A minibinder against a putative pre-16S rRNA nuclease

The surface that this binder covers has two parts: a loop and short strand that display greasy side chains, and a neighbouring helix where small hydrophobic residues lie among polar and charged ones. It belongs to a putative pre-16S rRNA nuclease from bacteria. All structures and binding effects here were inferred by computation, and none was observed in an experiment.

The target's sequence was: MPAPGNRRAHGIHPRRSARLPGGPPGPSVRVLGVDFGLRHLGIAVSDETAMLATPLRVLRIASVREAPEAVTDAAEKAGAGSIVVGVPLGLEGEERRKEVRRVERFAHALRKRSGLEVFLVDESLSTREAGRQGHAQAAAVILQRWLDRPRTSKGAKA

The starting binder, 66 residues long, was: QSPRERRQLIQRELKERIKALARRFKDNPKLQREVRRLNREFLESMASGKFDPDEFRRRLDRLERQ

The predicted pose of the binder on its target:
């Protein structure tokens, strides 16, 4: 049974299920942006008002199976309340299906490990050019595009 | 100093100026939208390798006069 005291089921507990629509935003509105790759994870973070994205770092991983834990740790250290992950659009056919499935498995594992909302957004690979350093910049572009979207497309579909 | 190092210093300067504008305009939705768009284009230019510092410097100068 892994879920010990991290449930926050005590005392002055936050409003996880008591968040009121239209009320003030919670203390952490930071959003983490992720450019998911097989060997490298690009990480970006928003400011505390969720308006500007900034590249943060690139995480090296030995395998994709390490990615959920690595991203969860980064989100915790950044104080992020949600995560955005890019899905590559530039692939077609079987390669696209493989990549989408891989990103979806990563997102599923990430939701379970972090307890955070994880949003998948379509992203064009043509915006990423340079080697390892490009991963963090790509993550920041992904995140900034998410932050620029109208509120109705990010949270609740009407 | 190499041209690469000078460009990195300029990028750092521009990033800080963008952050300052976002804080300054936090209660002005129109100007906030312009700062977000500027930041997005700044990030996209760096990601594509087509960063032009003079263009962004001019855009920042204009917004800072608001």
């Amino acid at each position: 049974m892994p879920a010990p005291g991290n449930r926050r089921a005590h005392g002055i507990h936050p409003r996880r299920s008591a968040r009121l629509p239209g009320g003030p935003p919670g203390p952490s509105v930071r959003v983490l942006g992720v450019d998911f790759g097989l060997r490298h994870l690009g990480i970006a973070v928003s400011d505390e008002t969720a308006m500007l994205a900034t590249p943060l770092r690139v995480l090296r991983i030995a395998s994709v199976r390490e990615a959920p834990e690595a991203v969860t740790d980064a989100a915790e250290k950044a104080g992020a309340g949600s995560i955005v992950v890019g899905v590559p659009l530039g692939l077609e056919g079987e390669e696209r299906r493989k990549e989408v499935r891989r990103v979806e498995r990563f997102a599923h594992a990430l939701r379970k490990r972090s307890g955070l909302e994880v949003f998948l957004v379509d992203e064009s690979l043509s915006t990423r050019e340079a080697g390892r350093q490009g991963h963090a910049q790509a993550a920041a572009v992904i995140l900034q595009r998410w932050l620029d979207r109208p509120r109705t497309s990010k949270g609740a579909k009407a | 100093q190499s041209p690469r190092e000078r460009r990195q210093l300029i990028q750092r300067e521009l990033k800080e100026r963008i952050k300052a504008l976002a804080r300054r305009f936090k209660d002005n939705p129109k100007l906030q939208r312009e700062v977000r768009r500027l930041n997005r284009e700044f990030l996209e230019s760096m990601a594509s390798g087509k960063f032009d510092p003079d263009e962004f410097r001019r855009r920042l100068d204009r917004l800072e006069r608001q």

At the outset, the binder's first helix laid K15, I18 and A22 against target residues T54 and L52. Its second helix bridged the two parts of the site, from the target's M51 across to Q137, V141, Q144, R145 and D148. Each variant was made from the best design so far, which I call the working design, and compared with it.

Predicted binding, given N39->A, dropped steeply. This asparagine on the second helix had rested against the target's L52 while hydrogen bonding to the A53 backbone and to Q144. Alanine can make neither bond, and no reliable pose emerged, which suggests that N39 tied the binder to both halves of the site.

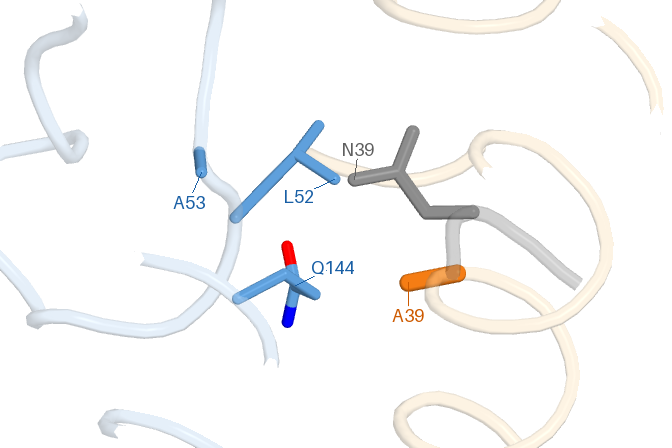
N39->A is shown near target residues L52, A53 and Q144, with the old side chain gray, the new one orange and the target's residues blue. Throughout, dashed lines are the polar contacts of just the one model drawn; the text follows the consensus of the predictions, so the two can differ.

Put simply, A22->F/E41->D made the modelled binder stick more tightly. Alanine had reached only the target's L52, whereas phenylalanine covered M51 too, and the binder's Q32 came off M51. Position 41 had no lasting target contact either way. Fuller coverage of the greasy loop is the likely reason, although the substitutions were not separated. Both entered the working design.

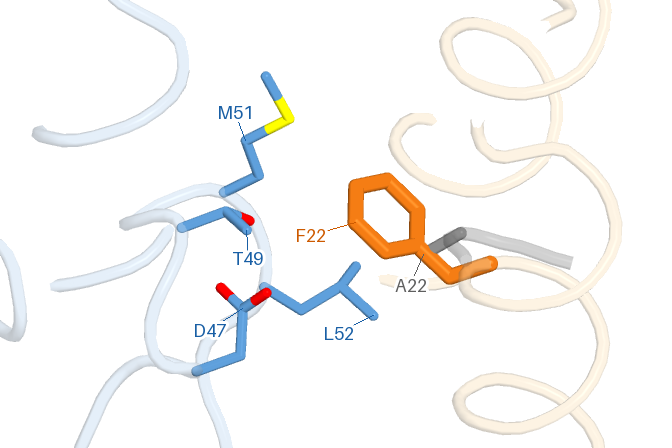
A22->F is shown with target residues D47, T49, M51 and L52.

With F22->Y, the binder's computed hold loosened. Tyrosine lay against the target's M51 and L52 just as phenylalanine had, so the contacts do not explain the loss. Perhaps the added hydroxyl was costly to bury.

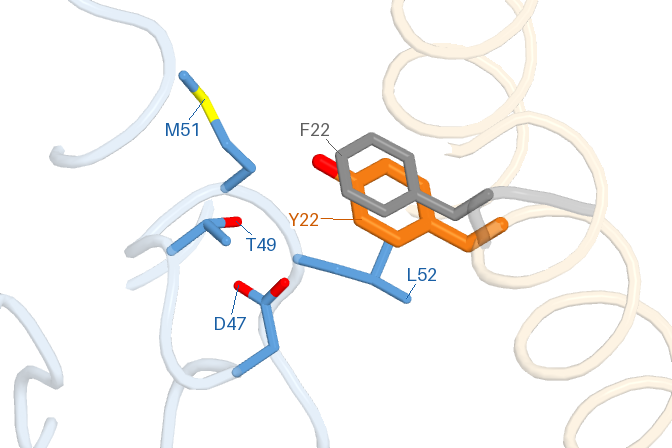
F22->Y is shown beside target residues D47, T49, M51 and L52.

Under N39->E/E44->W, expected affinity went far down, and the binder could not be placed with confidence. Glutamate cannot donate hydrogen bonds as N39 could, while tryptophan cannot keep the salt bridge that E44, lying over the target's V141, had made with R145. Either change may have been responsible.

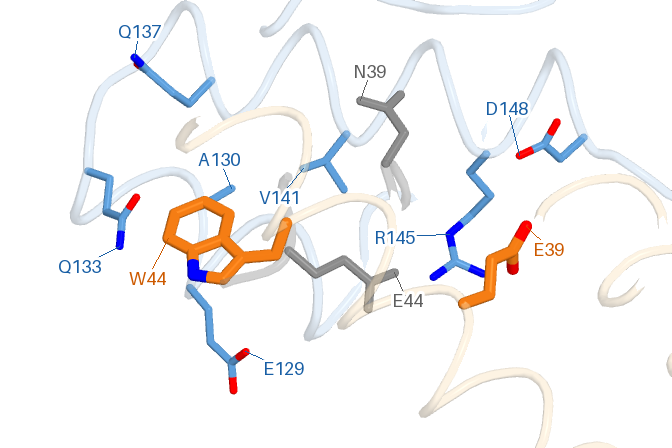
N39->E/E44->W is shown with target residues including Q137, V141, R145 and D148.

Against the working design, R40->L was predicted to give a far better binder. On the second helix, arginine had touched the target's Q144 and paired with D148, but it also sat close to the positive R145. Leucine nestled against V141, Q144 and R145. Relief of repulsion and a better hydrophobic fit apparently outweighed the lost salt bridge, along with the loss of binder L43's contact with Q144 and of the bonds from binder R7 and A47 to E129. L40 was carried forward.

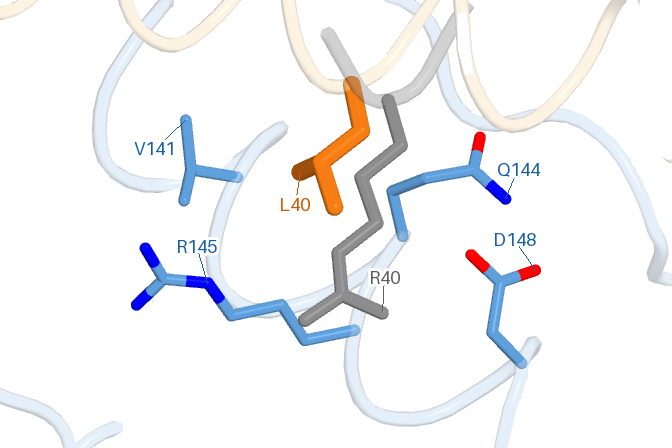
R40->L is shown with target residues V141, Q144, R145 and D148.

As for Q32->L, modelled binding suffered. The glutamine, on the second helix, had only grazed the target's M51, and leucine settled onto it. The binder's R36 and A47 also gained hydrogen bonds to the target backbone at L147 and E129. These added contacts leave the poorer result unexplained.

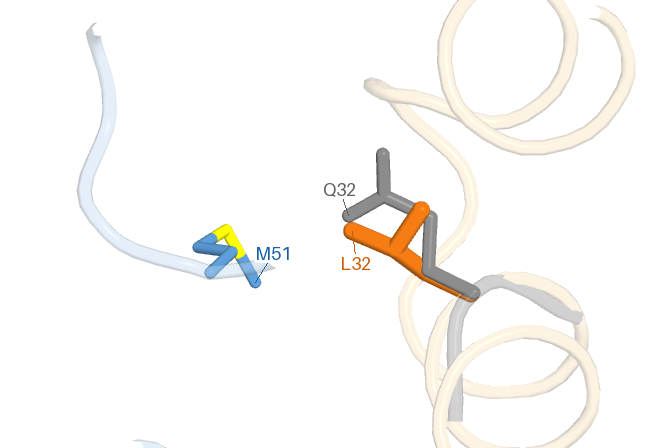
Q32->L is shown next to target residue M51.

Given K15->N/R36->S, predicted binding fell sharply. K15 had leaned on the target's T54, and R36, on the second helix, had lain along M51 and formed a salt bridge with D148. Both shorter replacements scarcely met the target, so lost reach at either position could account for the fall.

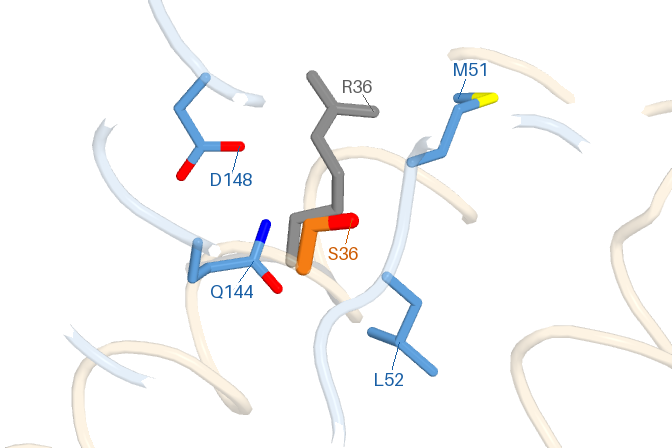
R36->S is shown with target residues M51, L52, Q144 and D148.

In plain terms, L40->H made the binder stick much less tightly in the prediction. Histidine kept none of leucine's steady contacts with the target's V141, Q144 and R145, and a new hydrogen bond from binder K15 to the P55 backbone did not compensate. A flat, polar ring seems a poor match for that patch.

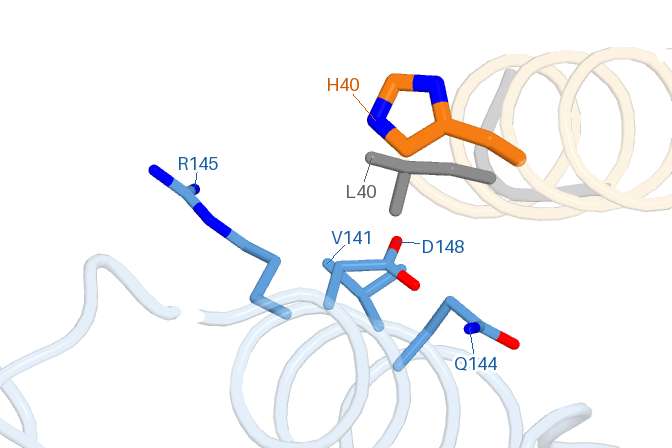
L40->H is shown beside target residues V141, Q144, R145 and D148.

With R36->A/E44->D, the computed grip weakened greatly. Alanine gave up the packing against the target's M51 and the salt bridge with D148, although binder Q32 now met M51. Aspartate still paired with the target's R145 but no longer covered V141. Suspicion again fell on losing R36, though the shorter acid may have shared the blame.

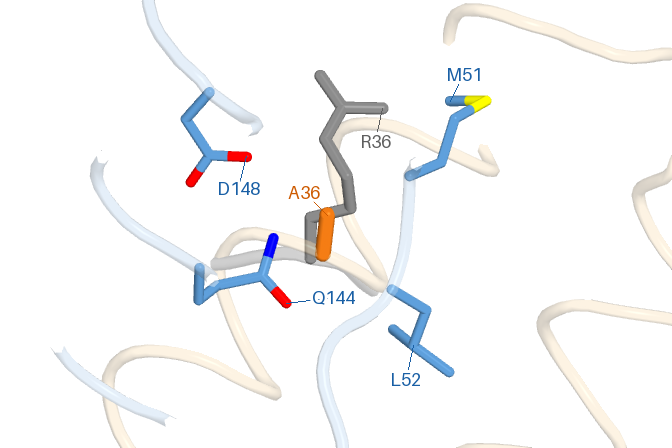
R36->A is shown with target residues M51, L52, Q144 and D148.

Under K19->Q/F22->P, expected affinity went down. Q19 formed a hydrogen bond with the target's T54, which lysine had merely brushed, and proline still touched M51 and L52. Binder Q32 and V35 gained contacts on that loop while I18 lost its own. Proline may have distorted the first helix, but its effect was not isolated.

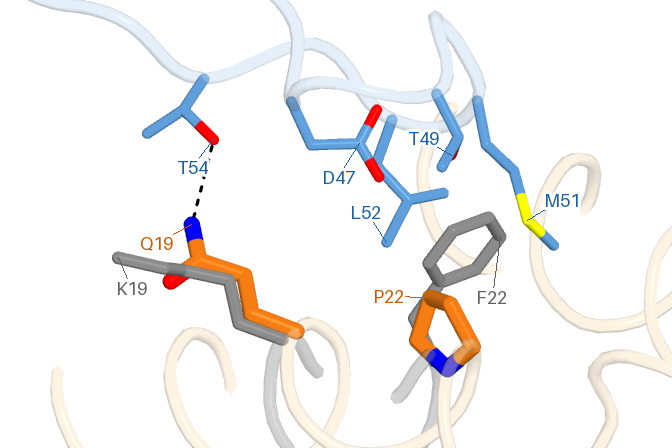
K19->Q/F22->P is shown with target residues D47, T49, M51, L52 and T54.

Compared with the working design, R36->F/G49->R was predicted to leave a far poorer binder, with no trustworthy pose. Phenylalanine could not replace arginine's salt bridge to the target's D148. G49 had made no stable target contact, but it lay in a binder loop, where glycine's flexibility may have mattered.

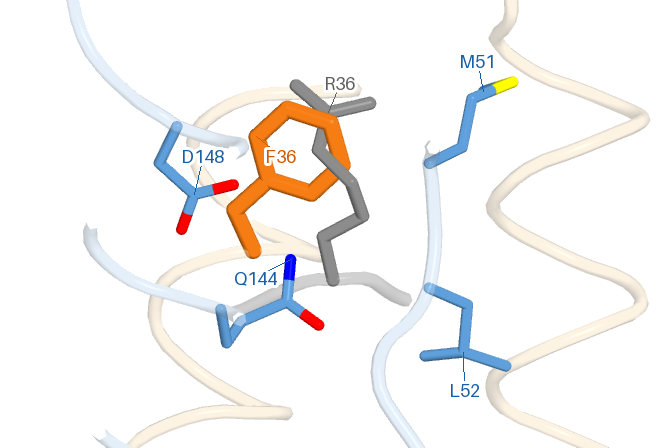
R36->F is shown near target residues M51, L52, Q144 and D148.

When it came to Q32->Y, modelled binding suffered badly. Tyrosine, like glutamine, hardly reached the target's M51. Elsewhere, binder I18 and N39 lost their packing against L52, and F22 came off M51, although A47 regained its backbone bond to E129. The bulky ring may have shifted the binder away from the greasy loop.

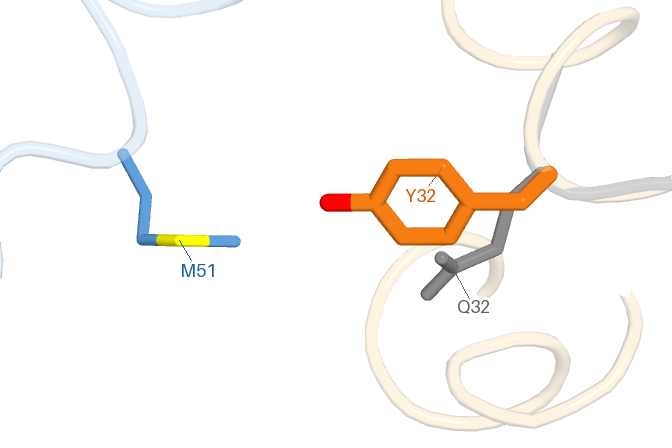
Q32->Y is shown with target residue M51, the old binder laid onto the new pose.

Predicted binding, given F22->H/A47->F, dropped a long way. Histidine kept the target's M51 and L52 and added a hydrogen bond to D47. Near the end of the second helix, phenylalanine extended alanine's contact with Q137 to A138. The contacts alone offer no explanation; burying a polar ring or crowding the target helix are both possibilities.

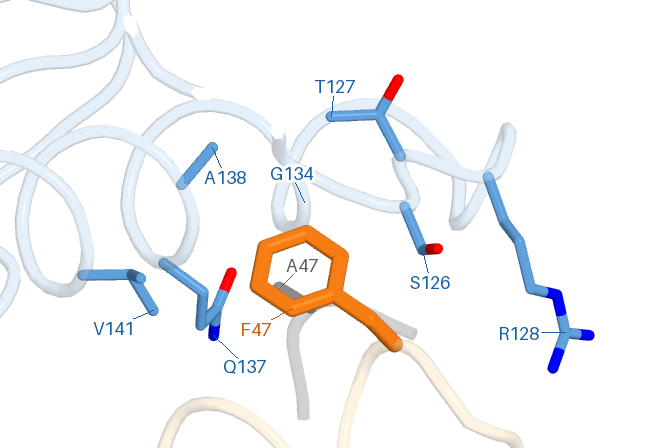
A47->F is shown with target residues including G134, Q137, A138 and V141.

Simply put, R36->W/A47->Q was computed to make the binder cling far less tightly, and no dependable pose was found. Tryptophan removed the charge that had paired with the target's D148, and glutamine put a longer side chain where alanine had fitted against Q137. Every replacement of R36 had fared badly, though always in company with another substitution.

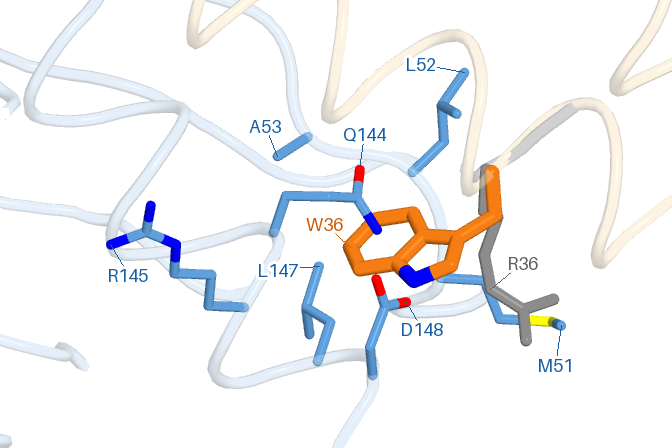
R36->W is shown on the earlier design's pose, with target residues including M51, L52, Q144 and D148.

With K15->Q/F22->V, the predicted hold slackened. Glutamine preserved the contact with the target's T54, but valine reached only L52 and let go of M51, while binder K19 gained a contact with L52. That fits the idea that the loop favored a broad, nonpolar ring, though the lost charge at 15 may also have counted.

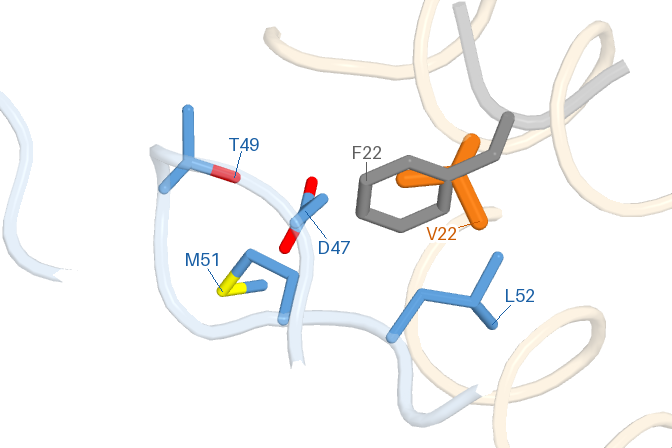
F22->V is shown with target residues D47, T49, M51 and L52.

Under L43->Y/S48->T, expected affinity went up. On the second helix, tyrosine kept leucine's contacts with the target's P55 and A140 and added Q137. Threonine skimmed S126 and T127, where serine had made no steady contact. Binder I18 lost its packing against L52, as did E44 against V141. The ring's longer reach plausibly helped, but the credit belongs to the pair, and both joined the working design.

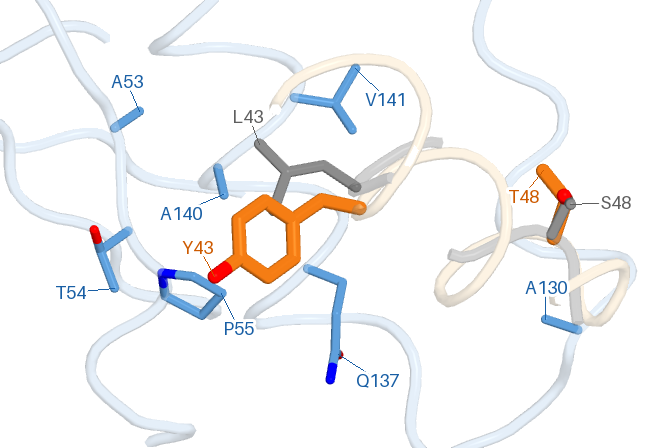
L43->Y/S48->T is shown with target residues including P55, Q137 and A140.

Set against that working design, L40->D was predicted to give a much poorer binder, which could not be reliably placed. One might expect an acid to welcome the target's R145. Yet leucine had packed against V141, Q144 and R145, and after arginine, histidine and aspartate, the simplest inference is that this spot preferred a nonpolar partner.

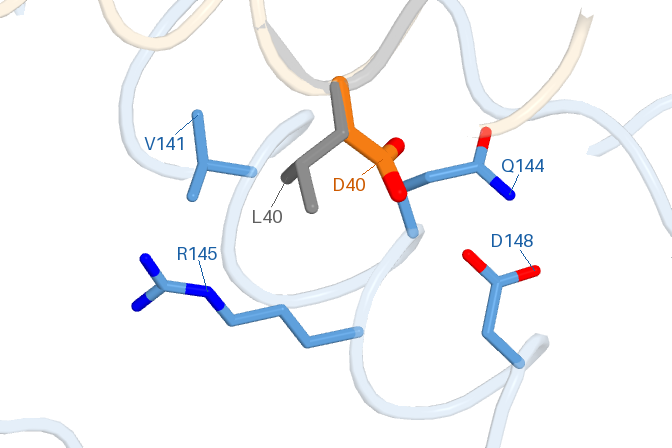
L40->D is shown on the earlier design's pose, with target residues V141, Q144, R145 and D148.

The best design overall therefore carried A22->F/R40->L/E41->D/L43->Y/S48->T. It was predicted to bind far better than the start, with a confidently modelled interface.

Its sequence was: QSPRERRQLIQRELKERIKALFRRFKDNPKLQREVRRLNLDFYESMATGKFDPDEFRRRLDRLERQ

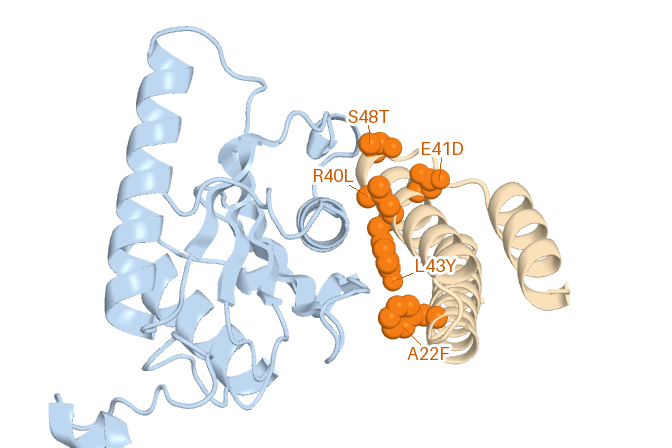
The whole final complex is shown with the target pale blue, the binder pale orange and the side chains that differ from the start as orange spheres.

So what did this target want from a binder? The predictions favored phenylalanine at binder position 22 over the target's M51 and L52, and leucine at 40 against V141, Q144 and R145. They favored tyrosine at 43 across P55, Q137 and A140, at least alongside threonine at 48. Among the binder's polar residues, they supported keeping N39 for its hydrogen bonds to A53 and Q144. On the weaker evidence of paired substitutions, they also supported long charged side chains at 36 and 44 to meet D148 and R145, lysine at 15 on T54, and a small residue at 47.

They disfavored polar rings or smaller side chains at 22, charged or polar residues at 40, and leucine or tyrosine in place of Q32. Added contacts were not enough on their own, since several variants gained them and were still predicted to bind less well.